The target was bacteriophage N4 adsorption protein B from Planctomycetota.

Target sequence (possibly a single domain): MNHPFVKYLMERDLIPHTTSRHLNGKTCLVREPLGMIAVGHGMLDSSQIDMILDRQRESSERFGEIAISLGFLTPEQVRTLIKIQEFRAASVLAEALALAGVLRYEDAVRYLGAFLAGDEELISMVANP

Starting minibinder sequence: MDFDSEEDRARFLAAVRRDFEEAFEFLLLRARRRGSPDDTREAKLLMMRFVDRFMEELERELR

Here is the predicted structure of the unmutated complex.
């Protein structure tokens, strides 16, 4: 499954569609684990992380589902962490595309800014110079 | 887990904003080395606008 930023670029023909196949296996590598984000923002401590991970090893449940079931996080807090994870992953992907030479750094930054802001007019402008 | 105080909530929100700003600053620095200043400046404004909008929405949801 492609990250929304990669889908955004593909739908606008800003990157080759073959690029998405190379990135498909890497999108999980660019997403910081929710537990690390939660600890970094003081929403969980290390003992709570350990309990969630122990449960996760013995279950098919996702990290956020376990955190909710154990009462460590609310569903709203988990949604917030996922939004943070997704938007941070977009910046990592923009850099990765620039490092790989698929995009110029200037374009990666412009497209990332437009994707995050939702400004379709800007993206159309840079795609049709 | 709910925030224990308004100070804890404010600290969390500031940390989230800082994380986004730091990630964008790294990309902008590299783009400045290779592109025109005008292209980099416009991208920075868009990213700052995103950060402002995202933080406003987050503050609303966490009230």
């Amino acid at each position: 499954m492609n990250h929304p930023f990669v889908k955004y670029l593909m739908e606008r023909d800003l990157i080759p569609h073959t690029t998405s196949r190379h990135l498909n296996g890497k999108t999980c590598l660019v997403r910081e684990p929710l537990g690390m984000i939660a600890v970094g923002h003081g929403m969980l401590d290390s003992s709570q992380i350990d309990m969630i991970l122990d449960r996760q090893r013995e279950s098919s449940e996702r990290f956020g589902e376990i955190a909710i079931s154990l009462g460590f996080l609310t569903p709203e807090q988990v949604r917030t962490l996922i939004k943070i994870q997704e938007f941070r992953a977009a910046s990592v992907l923009a850099e990765a595309l620039a490092l790989a030479g698929v995009l110029r750094y200037e374009d990666a930054v412009r497209y990332l800014g437009a994707f995050l802001a939702g400004d379709e007019e800007l993206i159309s402008m840079v795609a049709n110079p | 887990m709910d925030f224990d105080s308004e100070e804890d909530r404010a600290r969390f929100l500031a940390a989230v904003r800082r994380d986004f700003e730091e990630a964008f600053e790294f990309l902008l620095l590299r783009a400045r080395r290779r592109g025109s200043p005008d292209d980099t400046r416009e991208a920075k404004l868009l990213m700052m606008r995103f950060v402002d909008r995202f933080m406003e929405e987050l503050e609303r949801e966490l009230r």

All structures and binding effects reported here were computed, and none was measured.

## Design 1: p.Leu27Val

Leu27, in the binder's first helix, was shortened to valine. Its contacts were unknown, because the starting design could not be placed reliably on the target. The swap was predicted to impair binding and was dropped. The variant had no dependable pose either, so contacts could not explain the result.

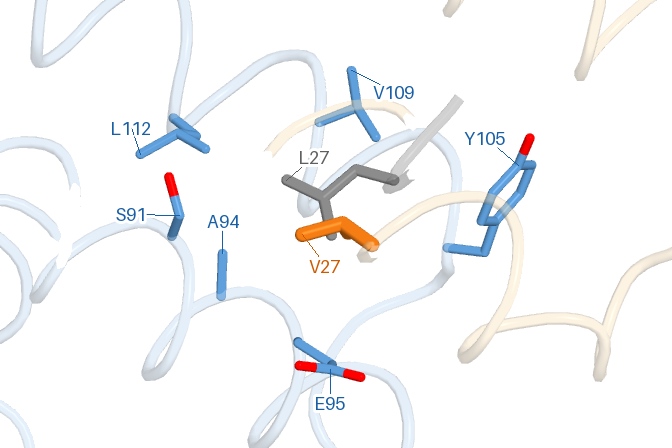
The p.Leu27Val swap, with the old side chain in gray, the new one in orange and target residues, including Glu95, Tyr105 and Val109, in blue. Throughout, dashed lines are the polar contacts of just the one model drawn; some don't hold up in repeat predictions, and the text doesn't count them.

## Design 2: p.Ala43Leu

Ala43, in the binder's second helix and likewise without assignable contacts, became leucine. The swap appeared to leave predicted affinity higher and was carried forward. The complex now had a defined pose, with Leu43 against target Glu106 and Arg110. The longer side chain probably reached the nonpolar stems of these charged residues.

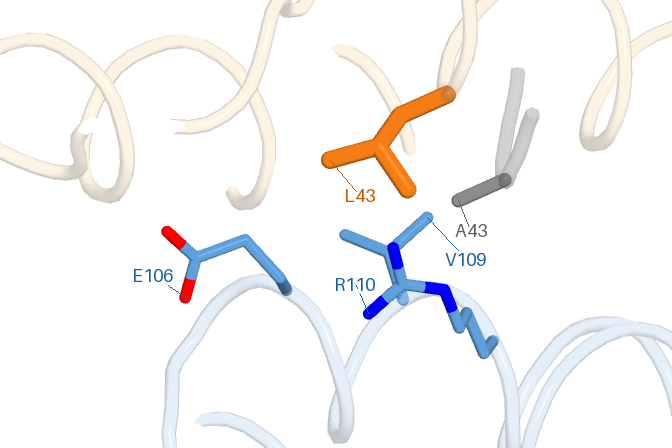
The p.Ala43Leu swap beside target Glu106, Val109 and Arg110.

## Design 3: p.Phe3Leu

Binder loop residue Phe3, which grazed target Gln77, became leucine. Compared with the best design so far, the variant was predicted to bind about equally well, and Phe3 stayed. Leu3 met target Met43, and binder Phe12 reached target Ile84. However, binder Phe20 left Ile84, and the backbone of binder Met1 lost hydrogen bonds to target Phe72 and Gln77. Gains and losses may have cancelled.

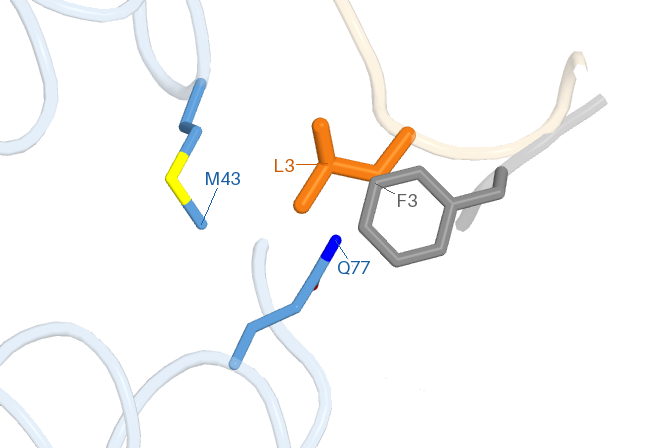
The p.Phe3Leu swap with target Met43 and Gln77.

## Design 4: p.Glu61Lys

Glu61, in the binder's second helix, formed a salt bridge with target Lys83 before being changed to lysine. The prediction placed this swap below the best design so far, and it was discarded. No reliable pose remained. Reversing the charge probably turned an attraction to Lys83 into repulsion.

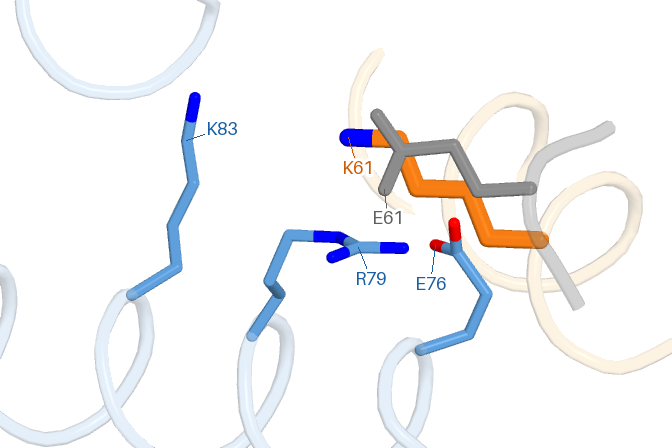
The p.Glu61Lys swap near target Glu76, Arg79 and Lys83.

## Design 5: p.Ala31Ile, p.Ser36His and p.Leu62Lys

Three binder positions changed together. Ala31 in the first helix had rested on target Tyr105, loop residue Ser36 had hydrogen-bonded to target Glu106, and Leu62 in the second helix had touched target Gln77. With these swaps, the complex was expected to form less readily, and none was kept. The pose became uncertain. Crowding, a lost hydrogen bond or the added charge could each have contributed.

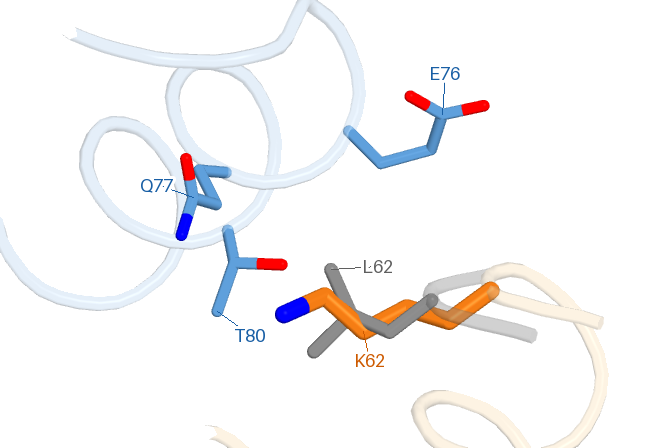
The p.Leu62Lys swap with target Glu76, Gln77 and Thr80.

## Design 6: p.Arg49Tyr

Arg49, in the binder's second helix, brushed target Leu122 and Met125. Introduced into the best design so far, tyrosine did not appreciably alter predicted binding, so arginine remained. Tyr49 packed against Leu122, but binder Ser36 lost its hydrogen bond to target Glu106, possibly offsetting the closer nonpolar contact.

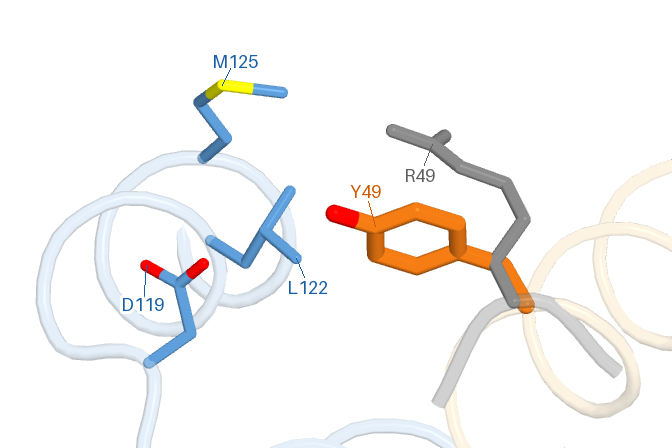
The p.Arg49Tyr swap near target Asp119, Leu122 and Met125.

## Design 7: p.Leu43Val

Binder Leu43, lying against target Glu106 and Arg110, became valine. This seemed to lower the computed affinity, and leucine was retained. As with alanine here, the binder could not be placed with confidence. The position apparently needed leucine's reach, and valine's poorer fit to a helical backbone may also have mattered.

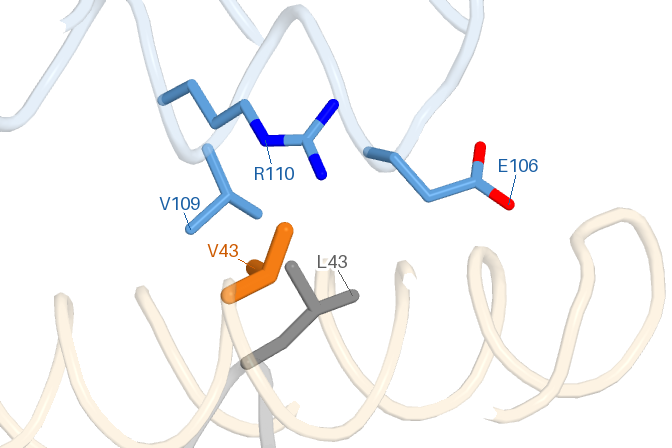
The p.Leu43Val swap beside target Glu106, Val109 and Arg110.

## Design 8: p.Phe20Leu

Phe20, in the binder's first helix, contacted target Ile84 and Phe87 and was replaced by leucine. Versus the best design so far, the variant was predicted to be the stronger binder, and it was adopted.

Leu20 kept only the Phe87 contact. Binder Asp19 and Phe54 now also met that ring, while binder Ala23 and Phe24 left it. The smaller side chain may have let the helices settle more comfortably around Phe87.

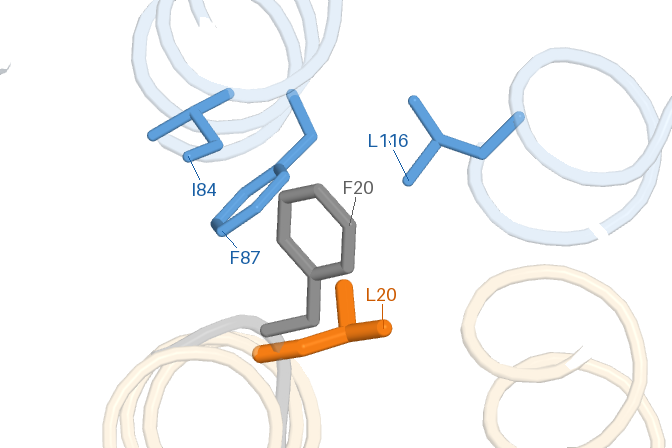
The p.Phe20Leu swap among target Ile84, Phe87 and Leu116.

## Design 9: p.Ala15Ser

Ala15, in the binder's first helix, scarcely reached target His41 and was changed to serine. Modelling placed the swap above the best design so far, and it was kept. Ser15 and binder Asp19 both gained hydrogen bonds to His41, although binder Asp19 and Phe54 lost contact with target Phe87. The small hydroxyl group probably helped organize polar partners around the histidine.

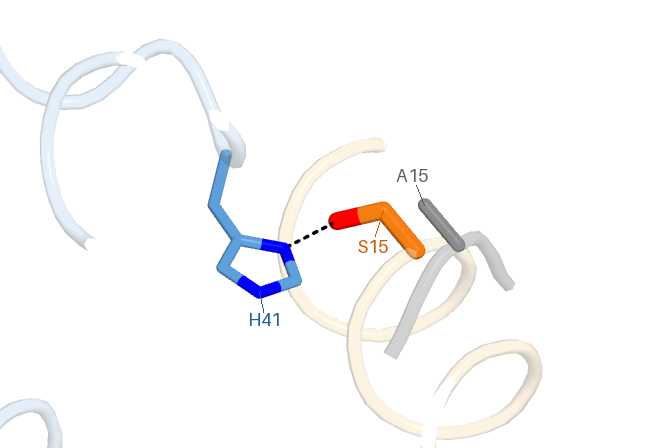
The p.Ala15Ser swap next to target His41.

## Design 10: p.Arg30Lys

Arg30, in the binder's first helix, lay against target Tyr105. With lysine in its place, the complex was expected to form about as readily, and the swap was not adopted. Lys30 also rested on Tyr105, suggesting that either long, positively charged side chain suited the ring.

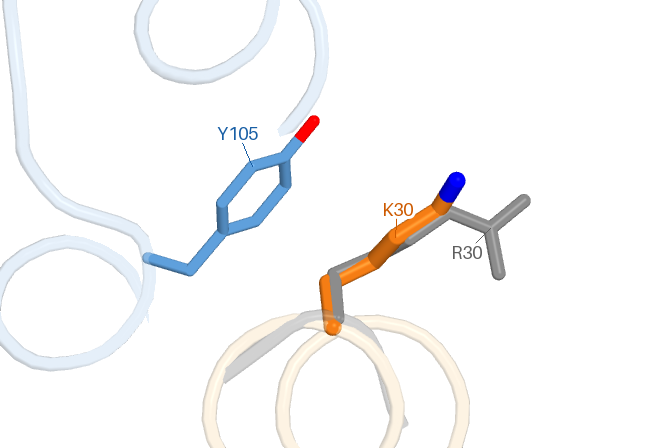
The p.Arg30Lys swap next to target Tyr105.

## Design 11: p.Phe3Ile, p.Leu20Phe and p.Phe54Met

Before these swaps, binder Phe3 touched target Met43, binder Leu20 touched target Phe87, and Phe54 in the binder's second helix touched target Lys83 and Leu116. Together they impaired predicted binding relative to the best design so far and were dropped.

Ile3 made no lasting contact, Phe20 stayed on Phe87, and Met54 met Phe87 and Leu116. Binder Leu46 gained target Arg110, but binder Phe24 lost target Leu116, and binder Leu27 lost target Tyr105 and Ala108. Restoring Phe20 plausibly contributed, given design 8, though its share could not be separated.

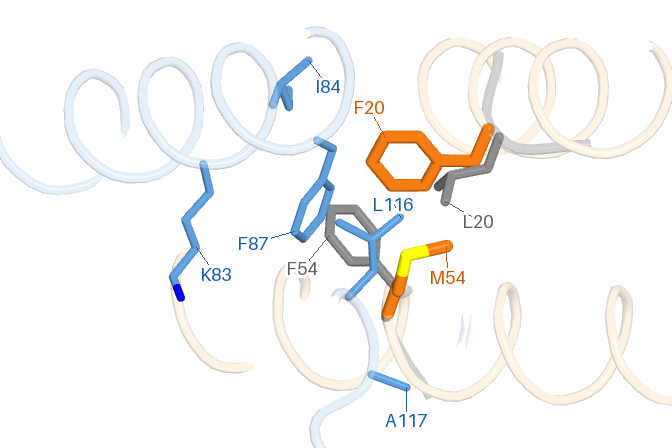
The p.Phe54Met and p.Leu20Phe swaps with target Lys83, Ile84, Phe87 and Leu116.

## Design 12: p.Asp39Ala

Binder loop residue Asp39, which had no persistent target contact, became alanine. Predicted affinity appeared to stay where it was, and Asp39 remained. Ala39 did not engage the target either, so the charge here probably mattered little to the interface.

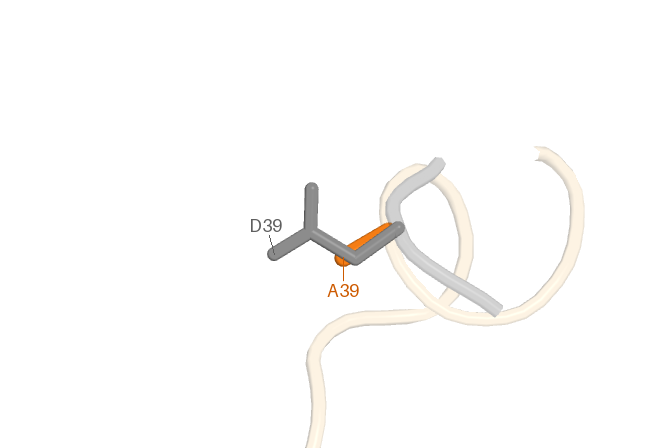
The p.Asp39Ala swap, with no target residue close enough to draw.

## Design 13: p.Met1Pro, p.Asp2Pro and p.Leu28Ile

In the binder's N-terminal loop, Met1 had no stable contact and Asp2 skimmed target Thr74 and Gln77. Leu28, in its first helix, touched target Val109. The triple variant was predicted to bind more strongly than the best design so far, and all three swaps were carried forward.

Pro1 grazed Thr74, while Pro2 lay against Gln77 and hydrogen-bonded to it through the backbone. Ile28 stayed on Val109, and binder Phe54 regained target Phe87. The prolines may have stiffened the terminus in a useful shape, but no swap was tested alone.

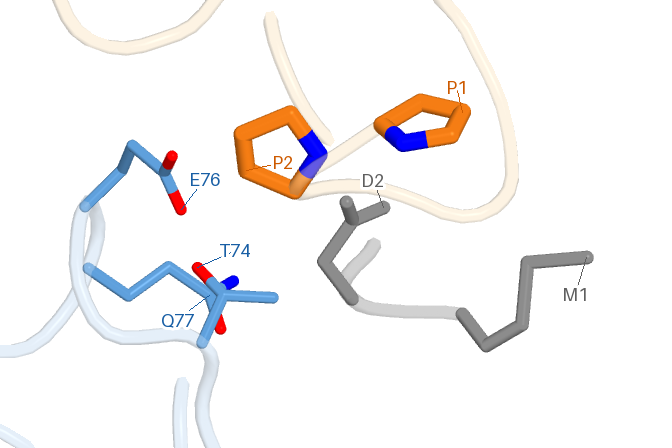
The p.Asp2Pro and p.Met1Pro swaps near target Thr74, Glu76 and Gln77.

## Design 14: p.Pro2Tyr, p.Ser15Leu and p.Arg49Trp

Binder Pro2 and Ser15 had hydrogen-bonded to target Gln77 and His41, respectively, and binder Arg49 had lightly touched target Leu122. The prediction put the combined swaps far below the best design so far, and they were rejected.

Tyr2 lay on target Thr74 instead, Leu15 had no steady partner, and Trp49 packed against Leu122. Binder Val16, Arg53 and Phe54 lost their respective contacts with target His41, Ala117 and Phe87, although binder Glu61 gained a salt bridge to target Lys83. The lost hydrogen bonds and packing probably outweighed the gains, with no single swap identifiable as the cause.

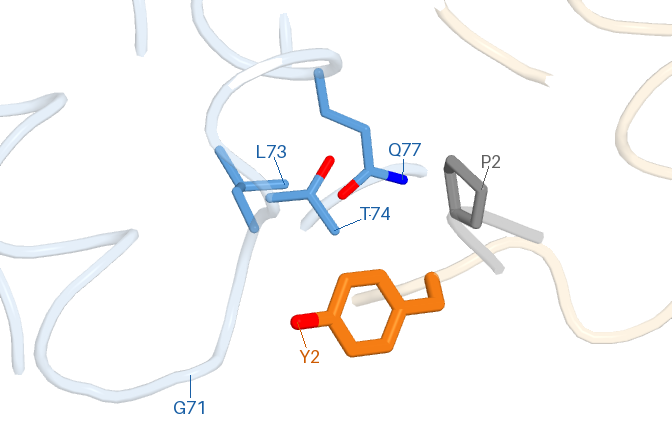
The p.Pro2Tyr swap, with the old binder laid onto the new pose, near target Gly71, Leu73, Thr74 and Gln77.

## Design 15: p.Leu29Gln

Leu29, in the binder's first helix, had no sustained target contact. With glutamine there, the complex was expected to form about as readily, and leucine stayed. Gln29 also remained off the interface, which probably explained the tolerance, although binder Phe54 lost contact with target Phe87.

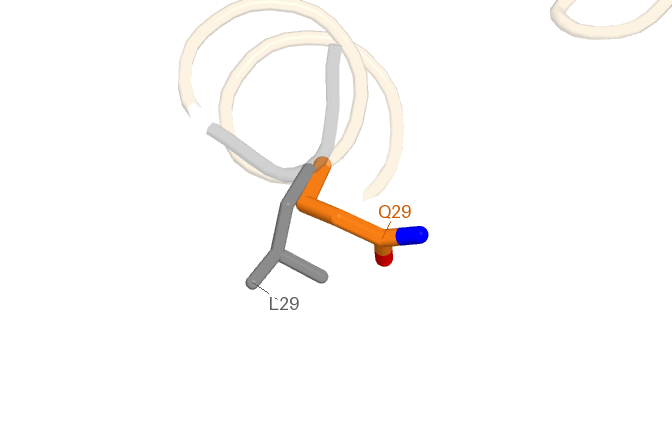
The p.Leu29Gln swap, with no target residue near enough to show.

## Design 16: p.Phe26Arg, p.Leu27Met and p.Gly35Ser

In the binder's first helix, Phe26 touched target Glu95, and Leu27 touched target Glu95, Tyr105 and Val109. Binder loop residue Gly35 had no regular partner. Placed in the best design so far, the swaps left predicted binding essentially unaltered and were not kept.

Arg26 formed a salt bridge with Glu95, Met27 added target Ala94 and Ala108 to leucine's contacts, and Ser35 hydrogen-bonded to target Glu106. These added contacts did not explain the level result.

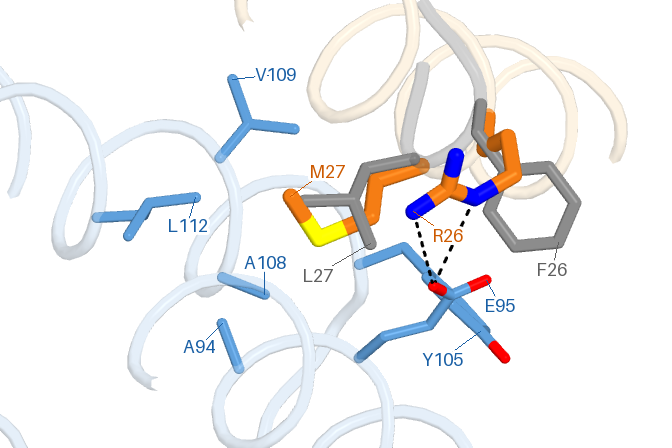
The p.Leu27Met and p.Phe26Arg swaps with target Ala94, Glu95, Tyr105, Ala108 and Val109.

## Design 17: p.Phe3Leu, p.Ala31Val and p.Asp38Glu

Binder Phe3 had contacted target Met43, and binder Ala31 had rested on target Tyr105 and Glu106. Binder loop residue Asp38 had formed a salt bridge with target Arg110 while lying against the like-charged Glu106. The swaps appeared to leave predicted affinity lower and were discarded.

Leu3 only brushed target Met43 and Gln77, Val31 kept alanine's partners, and Glu38 held no steady contact. Binder Pro2 gained Met43, but binder Arg30 lost its hydrogen bond to Tyr105, and binder Leu62 left target Glu76. Losing the salt bridge or enlarging position 31 may have been costly, though neither was isolated.

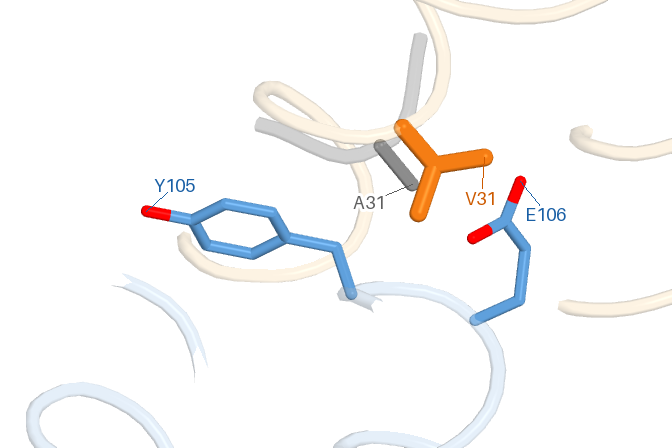
The p.Ala31Val swap beside target Tyr105 and Glu106.

## Design 18: p.Phe12Tyr, p.Glu57Phe and p.Leu62Arg

Phe12, in the binder's first helix, sat among target His41, Met43, Thr80 and Ile84. In its second helix, Glu57 grazed target Lys83 and Ala117, and Leu62 contacted target Glu76, Gln77 and Thr80. Versus the best design so far, the variant was predicted to be a far weaker binder and was rejected. No trustworthy pose remained. Burying a hydroxyl at position 12 or replacing nonpolar packing with a charge at 62 were plausible but unseparated causes.

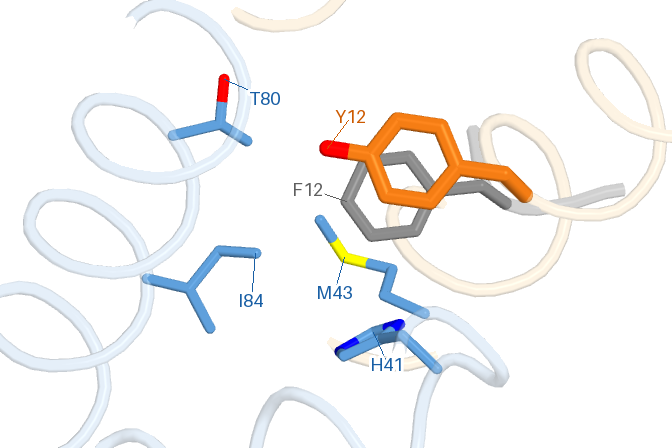
The p.Phe12Tyr swap among target His41, Met43, Thr80 and Ile84.

## The resulting binder

Design 13 was the best overall, carrying p.Met1Pro, p.Asp2Pro, p.Ala15Ser, p.Phe20Leu, p.Leu28Ile and p.Ala43Leu. It was predicted to bind far better than the start, with a confidently modelled interface.

Final sequence: PPFDSEEDRARFLASVRRDLEEAFEFLILRARRRGSPDDTRELKLLMMRFVDRFMEELERELR

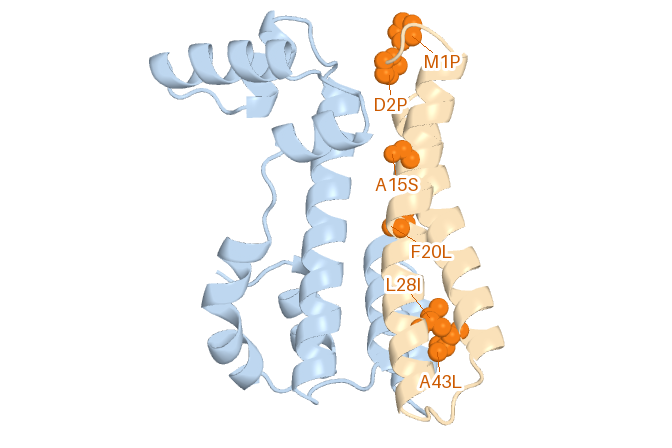
The whole final complex, with the target pale blue, the binder pale orange and side chains that differ from the start as orange spheres.

## What the predictions favored

Single swaps gave the clearest preferences. The predictions favored leucine over alanine or valine at binder position 43, against target Glu106, Val109 and Arg110, and leucine over phenylalanine at 20, against target Phe87. They also favored a small hydrogen-bonding serine at 15, facing target His41, and glutamate over lysine at 61, near target Arg79 and Lys83.

Other features were supported by modelled contacts or combined swaps. Nonpolar binder residues Phe12, Val16, Phe54, Leu58 and Leu62 covered the target surface around Thr80, Ile84 and Phe87, while binder Phe24, Leu27, Ile28 and Phe50 covered that around target Val109 and Gly113. Binder Asp19, Asp38 and Arg53 supplied opposite charges for target Arg88, Arg110 and Asp119, respectively, and binder Pro2 engaged target Gln77.

Binder positions 29, 30, 39 and 49 tolerated the single swaps tried, and extra contacts alone did not ensure better predicted binding. The predictions argued against shortening binder Leu27 or Leu43 to valine or reversing the charge at 61. Less directly, they disfavored larger side chains at 15 and 31, a hydroxyl on Phe12 and a positive charge at 62.